Mutational analysis of a nanobody against a bacterial YdhG-like domain-containing protein

Target, YdhG-like domain-containing protein: MSDSTVEDFLKSYNPEVRQLVLKTRAVVLAVIPDAIEQVDSPSKIIAYGFGLKYADLICAIAPYKSYVNLIFSQAAQLPDPRGLLTGTGKRARHVKIKTATDIESPGVRSLLEAAVASMTH

Starting nanobody binder, numbered sequentially along the chain: QVQLQESGGGLVQAGGSLRLSCTVSGRTLGSDVLGWFRQAAGKGREFVAAMIWDRDITYHTDSVKGRFTISKDSAKNTMYLQMNSLKPEDTAVYYCAHIKRVYVDNLLEAVDNWGQGTQVTVSS

Predicted structure:
């Protein structure tokens, strides 16, 4: 919704995790500048997509105590040549981000670009 | 705290048009998501259309695409639903709603405030 809403959501997280979220958010918004950003406090995520329904969700940022997951909602068909996606869900996968270097991986940008391309058709 | 008031319902012949209005009060709208839902007699309430207030991004359910247009007048804090080419199947009570959260399976469960509803009746 707004930068102040994201700031409020992040208040309960330590400074290192907060910075990982903000850096991850910057990468997401650089690839998907028109995304609808939604803080979902009950689920403890920041969601991104091009619609209103769950099927319109592209990715989400989930902060934890010491790391961040970048979650891709429709990941089963995404090309992942660098093997960054993990998880056991039916459709969703995530990239675990423990450091700023993890965010800077070219594979993260490639996954975001592929996820956007799959939604624009 | 947001309060919603619909108007513009009525009786119309098939093929006709109506414009519904939803006036919002209680606070200033920003990135709020406002929507129209409808409920036909004996059925559940269903999503019709929604907008993200300050982004001018709109969505319509498939059965109304091309016939219904959601819009706003920011100066009047009013959302509209222009309904053209009305069919008897569009007969329902129409509700304005504030949707607190998106990216959910059921937008109805994400509504945190409803208007009182306005009846639209389309005769054949």
């Amino acid at each position: 919704m707004s930068d102040s809403t994201v700031e409020d959501f992040l208040k309960s997280y330590n400074p290192e995790v907060r910075q990982l979220v903000l850096k991850t958010r910057a990468v997401v918004l650089a690839v998907i500048p028109d995304a609808i950003e939604q803080v979902d406090s009950p689920s403890k995520i920041i969601a991104y997509g091009f619609g209103l329904k769950y099927a319109d969700l592209i990715c989400a940022i989930a902060p934890y105590k010491s790391y961040v997951n970048l979650i891709f909602s429709q990941a089963a068909q995404l090309p992942d040549p660098r093997g960054l996606l993990t998880g056991t869900g039916k459709r969703a996968r995530h990239v675990k981000i423990k450091t700023a270097t993890d965010i800077e991986s070219p594979g993260v940008r490639s996954l975001l670009e592929a996820a956007v391309a799959s939604m624009t058709h | 705290q947001v309060q919603l008031q619909e108007s513009g319902g009525g009786l119309v012949q098939a093929g006709g048009s109506l414009r519904l209005s939803c006036t919002v009060s209680g606070r200033t709208l920003g990135s709020d998501v406002l929507g129209w839902f409808r409920q036909a007699a004996g059925k559940g309430r269903e999503f019709v259309a929604a907008m993200i207030w300050d982004r001018d991004i709109t969505y319509h359910t498939d059965s109304v695409k091309g016939r219904f247009t959601i819009s706003k007048d920011s100066a009047k804090n009013t959302m509209y639903l222009q309904m053209n080419s009305l069919k008897p199947e569009d007969t329902a009570v129409y509700y304005c709603a504030h949707i607190k959260r998106v990216y959910v399976d059921n937008l109805l469960e994400a509504v945190d405030n409803w208007g009182q509803g306005t009846q639209v009746t389309v005769s054949s």

All structures and binding outcomes described here are computed predictions, and none comes from an assay.

1. A50S seems to diminish predicted affinity relative to the starting design, which remains the template, the best design so far. In CDR2, both Ala50 and Ser50 only graze target Leu52. The contacts do not explain the loss, although a hydroxyl may be poorly suited to this nonpolar neighbor.

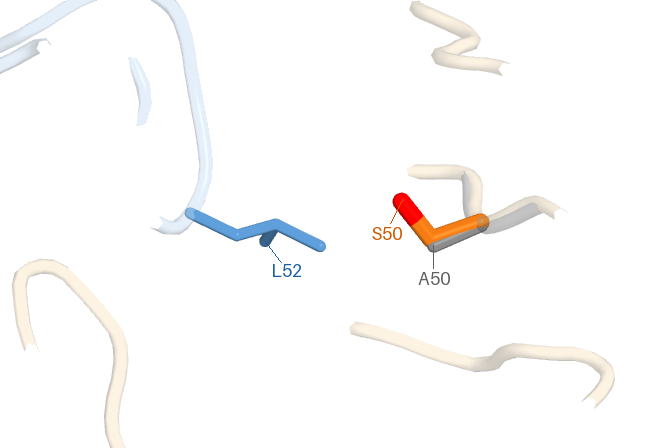
A50S near target Leu52, with the old binder overlaid on the new pose, the old side chain gray, the new one orange and the target blue. Throughout, dashed lines are the polar contacts of just the one model drawn; some don't hold up in repeat predictions, and the text doesn't count them.

2. With S31K, the binder is predicted to hold the target about as firmly, and the template is kept. In CDR1, Lys31 still rests against target Met1 but lacks the hydrogen bond Ser31 makes to its backbone. Elsewhere, binder Val104 loses a backbone bond with target Tyr54, while binder Arg55 gains packing against target Asp34, possibly offsetting the losses.

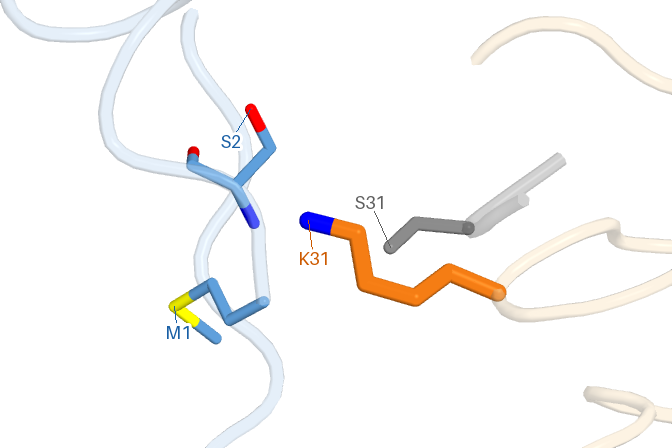
S31K beside target Met1 and Ser2.

3. Given Y59R, the binder is expected to bind less readily, so the mutation is dropped. Tyr59 in CDR2 lies against target Ile36, Phe50, Gly51 and Leu52, of which Arg59 retains only Leu52. This largely nonpolar patch probably suits an aromatic ring better than a flexible, charged side chain.

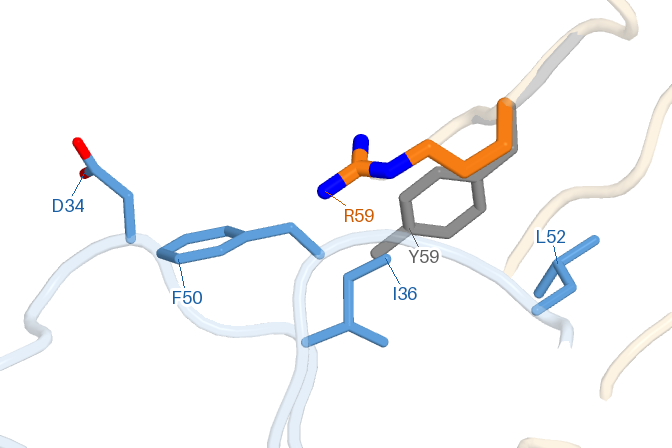
Y59R with target Asp34, Ile36, Phe50 and Leu52, the old binder overlaid on the new pose.

4. It seems that Y103F, placed in the template, is inconsequential for predicted binding, and it is not adopted. Without the hydroxyl, this CDR3 residue loses its hydrogen bonds to the backbone of target Ile36 and Gly49. The ring still contacts target Ile36, Gln38, Ala47, Tyr48, Gly49 and Leu57, suggesting that its packing matters more than those bonds.

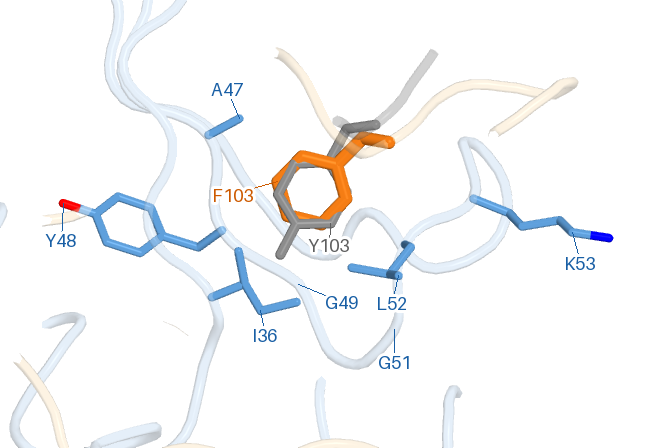
Y103F among target Ile36, Ala47, Tyr48, Gly49 and Leu52.

5. The computed verdict on V102I is improved binding, and this variant becomes the template. Ile102 in CDR3 preserves valine's backbone hydrogen bond to target Gln38 and its packing against Gln38 and Leu52, and it also reaches target Ile36. The extra carbon plausibly fills nonpolar space, even though binder Ser31, Arg101 and Tyr103 each give up some packing.

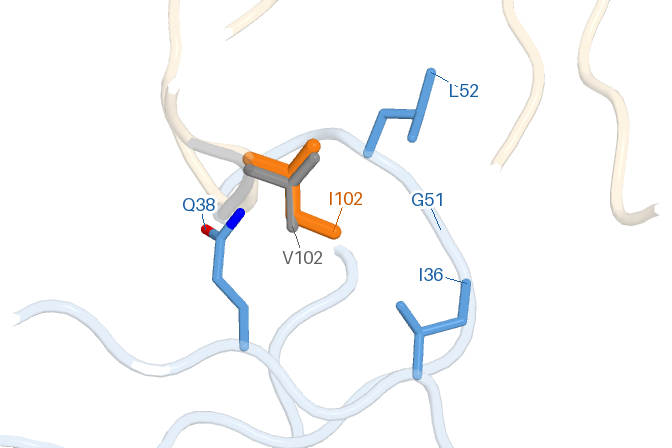
V102I with target Ile36, Gln38, Gly51 and Leu52.

6. Carrying T28D, the binder is essentially unchanged in modelled binding, and the template stands. Neither Thr28 nor Asp28 in CDR1 makes lasting contact with the target, so the added charge has no evident partner.

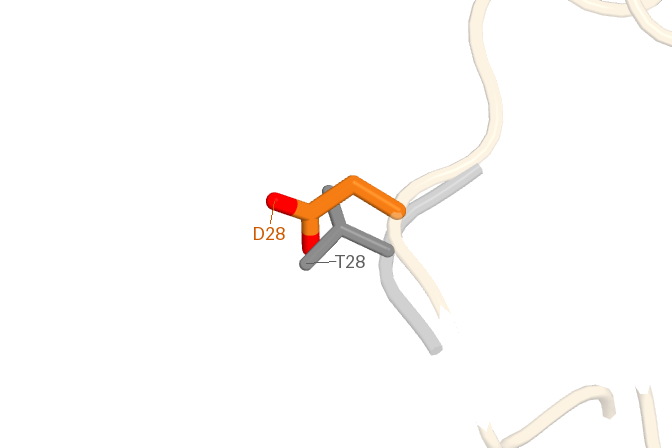
T28D, with no target residue near enough to be drawn.

7. R55Q seems to lower predicted affinity and is discarded. Arg55 in CDR2 hydrogen-bonds to the backbone of target Asp34 and Ala35, whereas Gln55 bonds to that of Glu37 instead. Arginine's reach and positive charge may better suit this acidic stretch.

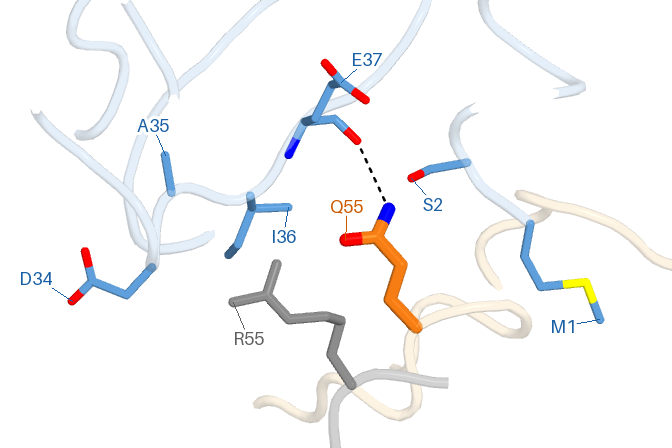
R55Q near target Asp34, Ala35, Ile36 and Glu37.

8. With I102T, the binder is predicted to hold the target less firmly, so Ile102 stays. Thr102 still meets target Leu52 but loses the packing against Ile36 and Gln38 and the backbone hydrogen bond to Gln38. A smaller, polar side chain apparently seats this part of CDR3 less well.

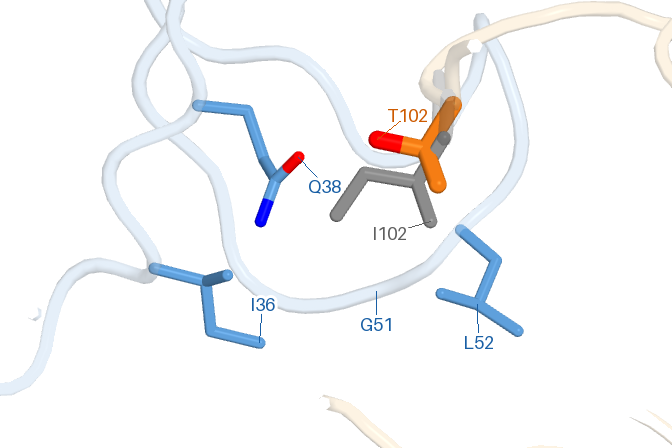
I102T with target Ile36, Gln38, Gly51 and Leu52.

9. Given Y59M+R101E, the binder is expected to bind far less readily, and neither mutation is kept. In the template, Tyr59 bonds to the backbone of target Phe50 and lies against Gly51 and Leu52, while Arg101 in CDR3 forms a salt bridge with target Asp40. The variant cannot be placed reliably on the target. Repulsion between binder Glu101 and target Asp40 is a plausible cause, as is loss of the ring, but the two cannot be separated.

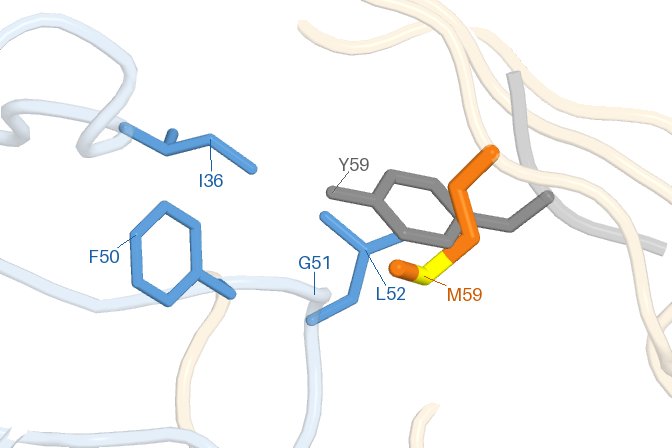
Y59M with target Ile36, Phe50, Gly51 and Leu52.

10. It seems that S31K, placed in the template that now carries Ile102, is favorable to predicted binding, and it is carried forward. Ser31 only brushes target Ser2, whereas Lys31 forms a salt bridge with target Glu37, which presumably outweighs the nearby like charge of target Arg25. The same mutation lacks this bridge in variant 2, which may explain its neutrality there.

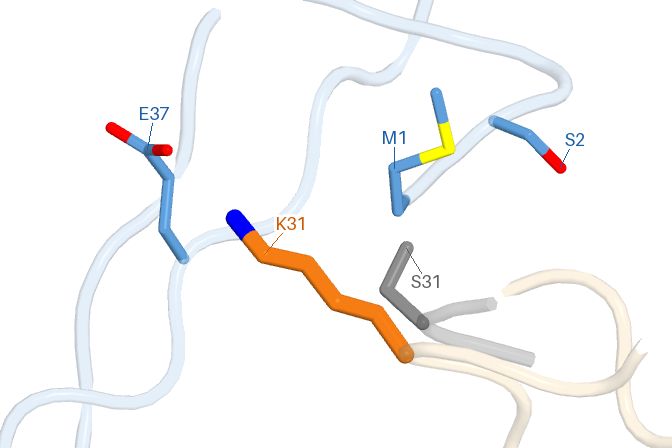
S31K with target Met1, Ser2 and Glu37.

11. The computed verdict on I102T in the Lys31 template is greatly reduced binding, and the variant is set aside. Thr102 again keeps target Leu52 but loses both the packing and the backbone hydrogen bond at target Gln38. New packing of binder Tyr103 against Gln38 evidently does not compensate.

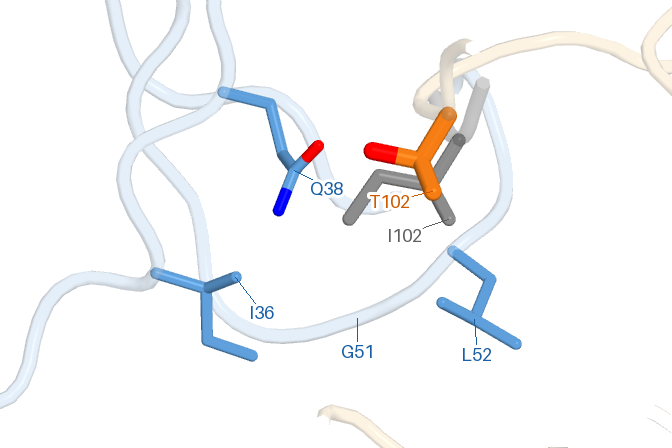
I102T beside target Ile36, Gln38 and Leu52.

12. Carrying I102F, the binder is impaired in modelled binding relative to the template, which is retained. Phe102 preserves the backbone bond to target Gln38 and the packing against Gln38 and Leu52. It also touches target Ile36, which Ile102 no longer does in this template. These contacts do not account for the loss, though a rigid ring may fit less comfortably than a branched aliphatic chain.

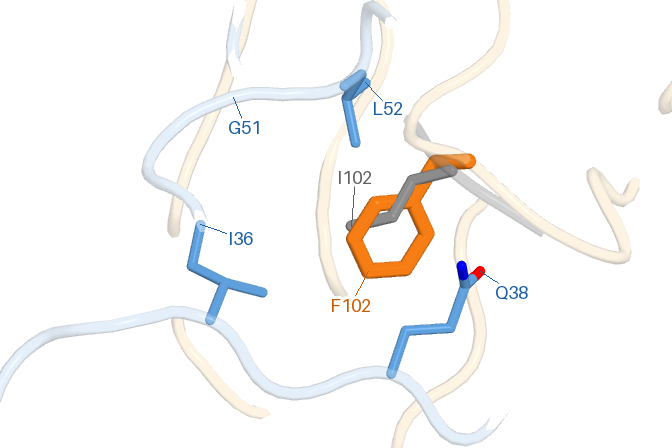
I102F with target Ile36, Gln38, Gly51 and Leu52.

13. Y103T seems to diminish predicted affinity sharply and is rejected. Binder Tyr103 nestles against target Ala47, Tyr48, Gly49, Asp56 and Leu57 and bonds to the target backbone, whereas the Thr103 variant yields no dependable binding geometry. Since phenylalanine is tolerated here, the missing aromatic ring is the likely cause.

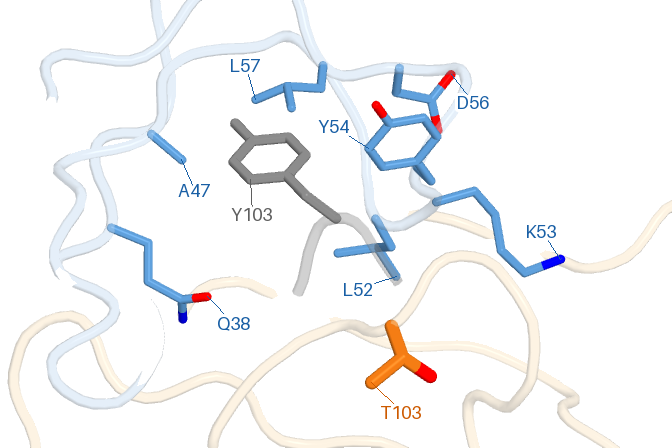
Y103T overlaid on the earlier design's pose, near target Gln38, Ala47, Leu52, Asp56 and Leu57.

14. With R27L, the binder is predicted to hold the target about as firmly, and the template is unchanged. Arg27 in CDR1 makes a hydrogen bond to target Ser2 and a salt bridge with Asp3, while Leu27 has no stable partner. These contacts at the target's N terminus appear to contribute little.

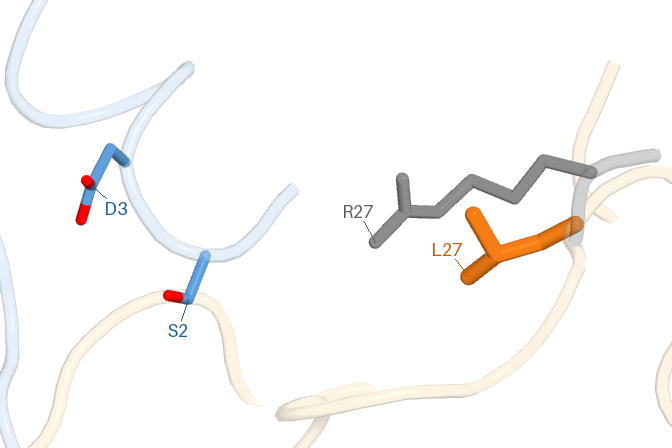
R27L beside target Ser2 and Asp3.

15. Given I102Y, the binder is expected to bind far less readily, so isoleucine is kept. Tyr102 contacts target Ile36 as well as Gln38 and Leu52, but lacks the backbone hydrogen bond to Gln38 that both Ile102 and Phe102 make. Accommodating a ring and a hydroxyl may displace the CDR3 backbone.

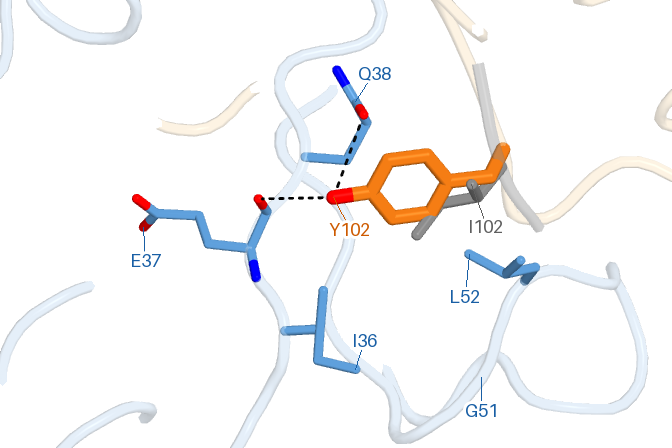
I102Y with target Ile36, Glu37, Gln38 and Leu52.

16. It seems that R27N, placed in the template, has little consequence for predicted binding, and it is not adopted. Asn27 forfeits arginine's interactions with target Ser2 and Asp3. Polar and nonpolar replacements thus behave alike, supporting the view that these contacts are dispensable.

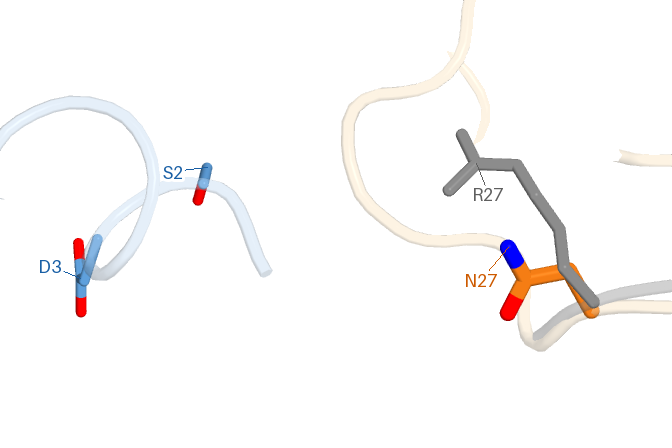
R27N beside target Ser2 and Asp3.

17. The computed verdict on V104T+L107F is improved binding, and both CDR3 mutations enter the template. Thr104 keeps valine's backbone hydrogen bonds with target Leu52 and Tyr54, and Phe107, like leucine, lies against target Leu52 and Lys53. Around them, binder Val33 and Ile52 gain contact with target Leu52 as framework Phe47 loses it, and binder Tyr59 trades target Gly51 for Lys53. A closer fit around this target loop may explain the gain, but neither mutation can be credited alone.

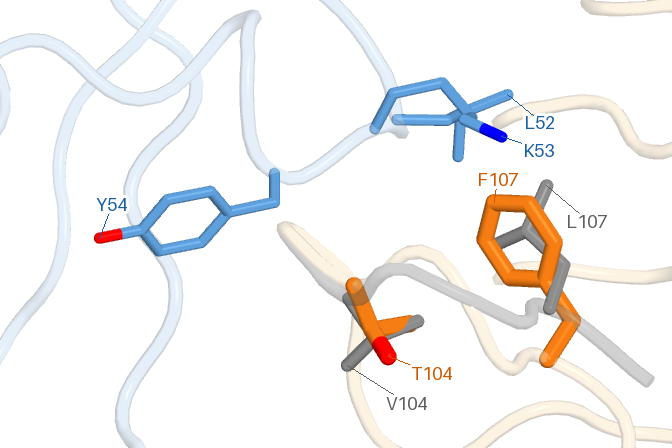
V104T+L107F with target Leu52, Lys53 and Tyr54.

18. Carrying I102T, the binder is severely impaired in modelled binding relative to this new template, which is retained. Thr102 loses the backbone bond and packing at target Gln38 and now scarcely reaches Leu52. Binder Val33, Arg101 and Tyr103 also lose contacts with target Leu52, Asp40 and Ile36, respectively, suggesting a wider disturbance that new CDR2 contacts do not repair.

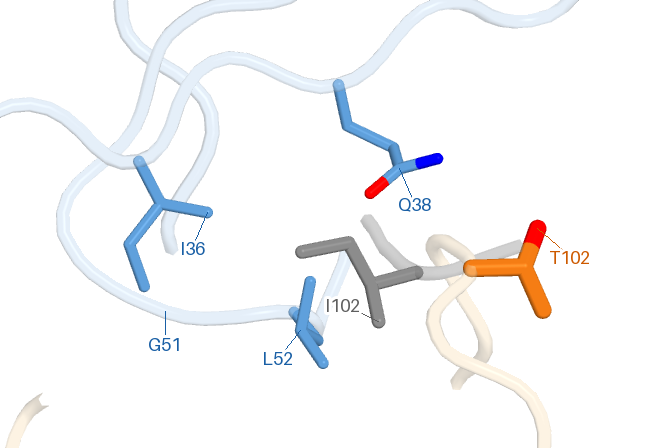
I102T near target Ile36, Gln38, Gly51 and Leu52.

The best design overall is variant 17, which carries S31K+V102I+V104T+L107F. It is predicted to bind far better than the starting nanobody, and its interface is modelled with confidence.

Final sequence: QVQLQESGGGLVQAGGSLRLSCTVSGRTLGKDVLGWFRQAAGKGREFVAAMIWDRDITYHTDSVKGRFTISKDSAKNTMYLQMNSLKPEDTAVYYCAHIKRIYTDNFLEAVDNWGQGTQVTVSS

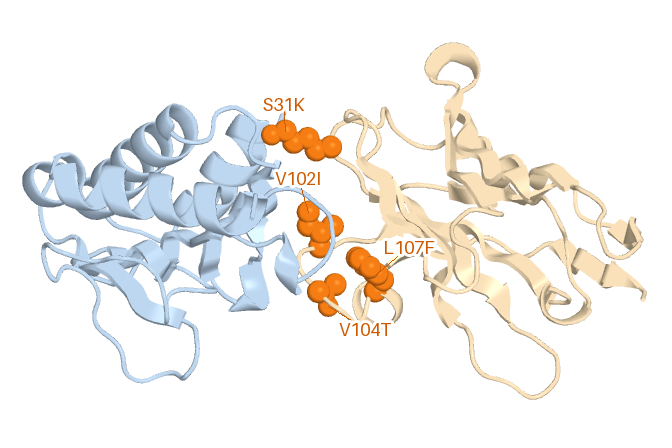
The final complex, with the target pale blue, the binder pale orange and the side chains changed by S31K+V102I+V104T+L107F as orange spheres.

The predictions favor a binder whose CDR3 residues 102 to 104 hydrogen-bond through their backbone to target Gln38, Leu52 and Tyr54. Binder position 102 does best with a medium-sized aliphatic side chain: isoleucine surpasses valine, while polar threonine and bulky phenylalanine or tyrosine all lower predicted binding. Position 103 appears to need an aromatic ring against target Ala47 to Gly49 and Leu57, with the hydroxyl optional. Around target Leu52 and Lys53, the favored binder residues are Ala50, Tyr59 and the pair Thr104 and Phe107.

Near the target's acidic residues, the predictions favor keeping binder Arg55 at the Asp34 backbone and, less certainly, Arg101 beside Asp40. Binder Lys31 helps in one of the two backgrounds examined, and in the final model it rests against target Ser2 without the Glu37 salt bridge. Binder positions 27 and 28 tolerate the replacements tried. The changes to avoid are serine at 50, glutamine at 55, arginine at 59 and, above all, Y59M+R101E, a polar or aromatic residue at 102 and loss of the ring at 103.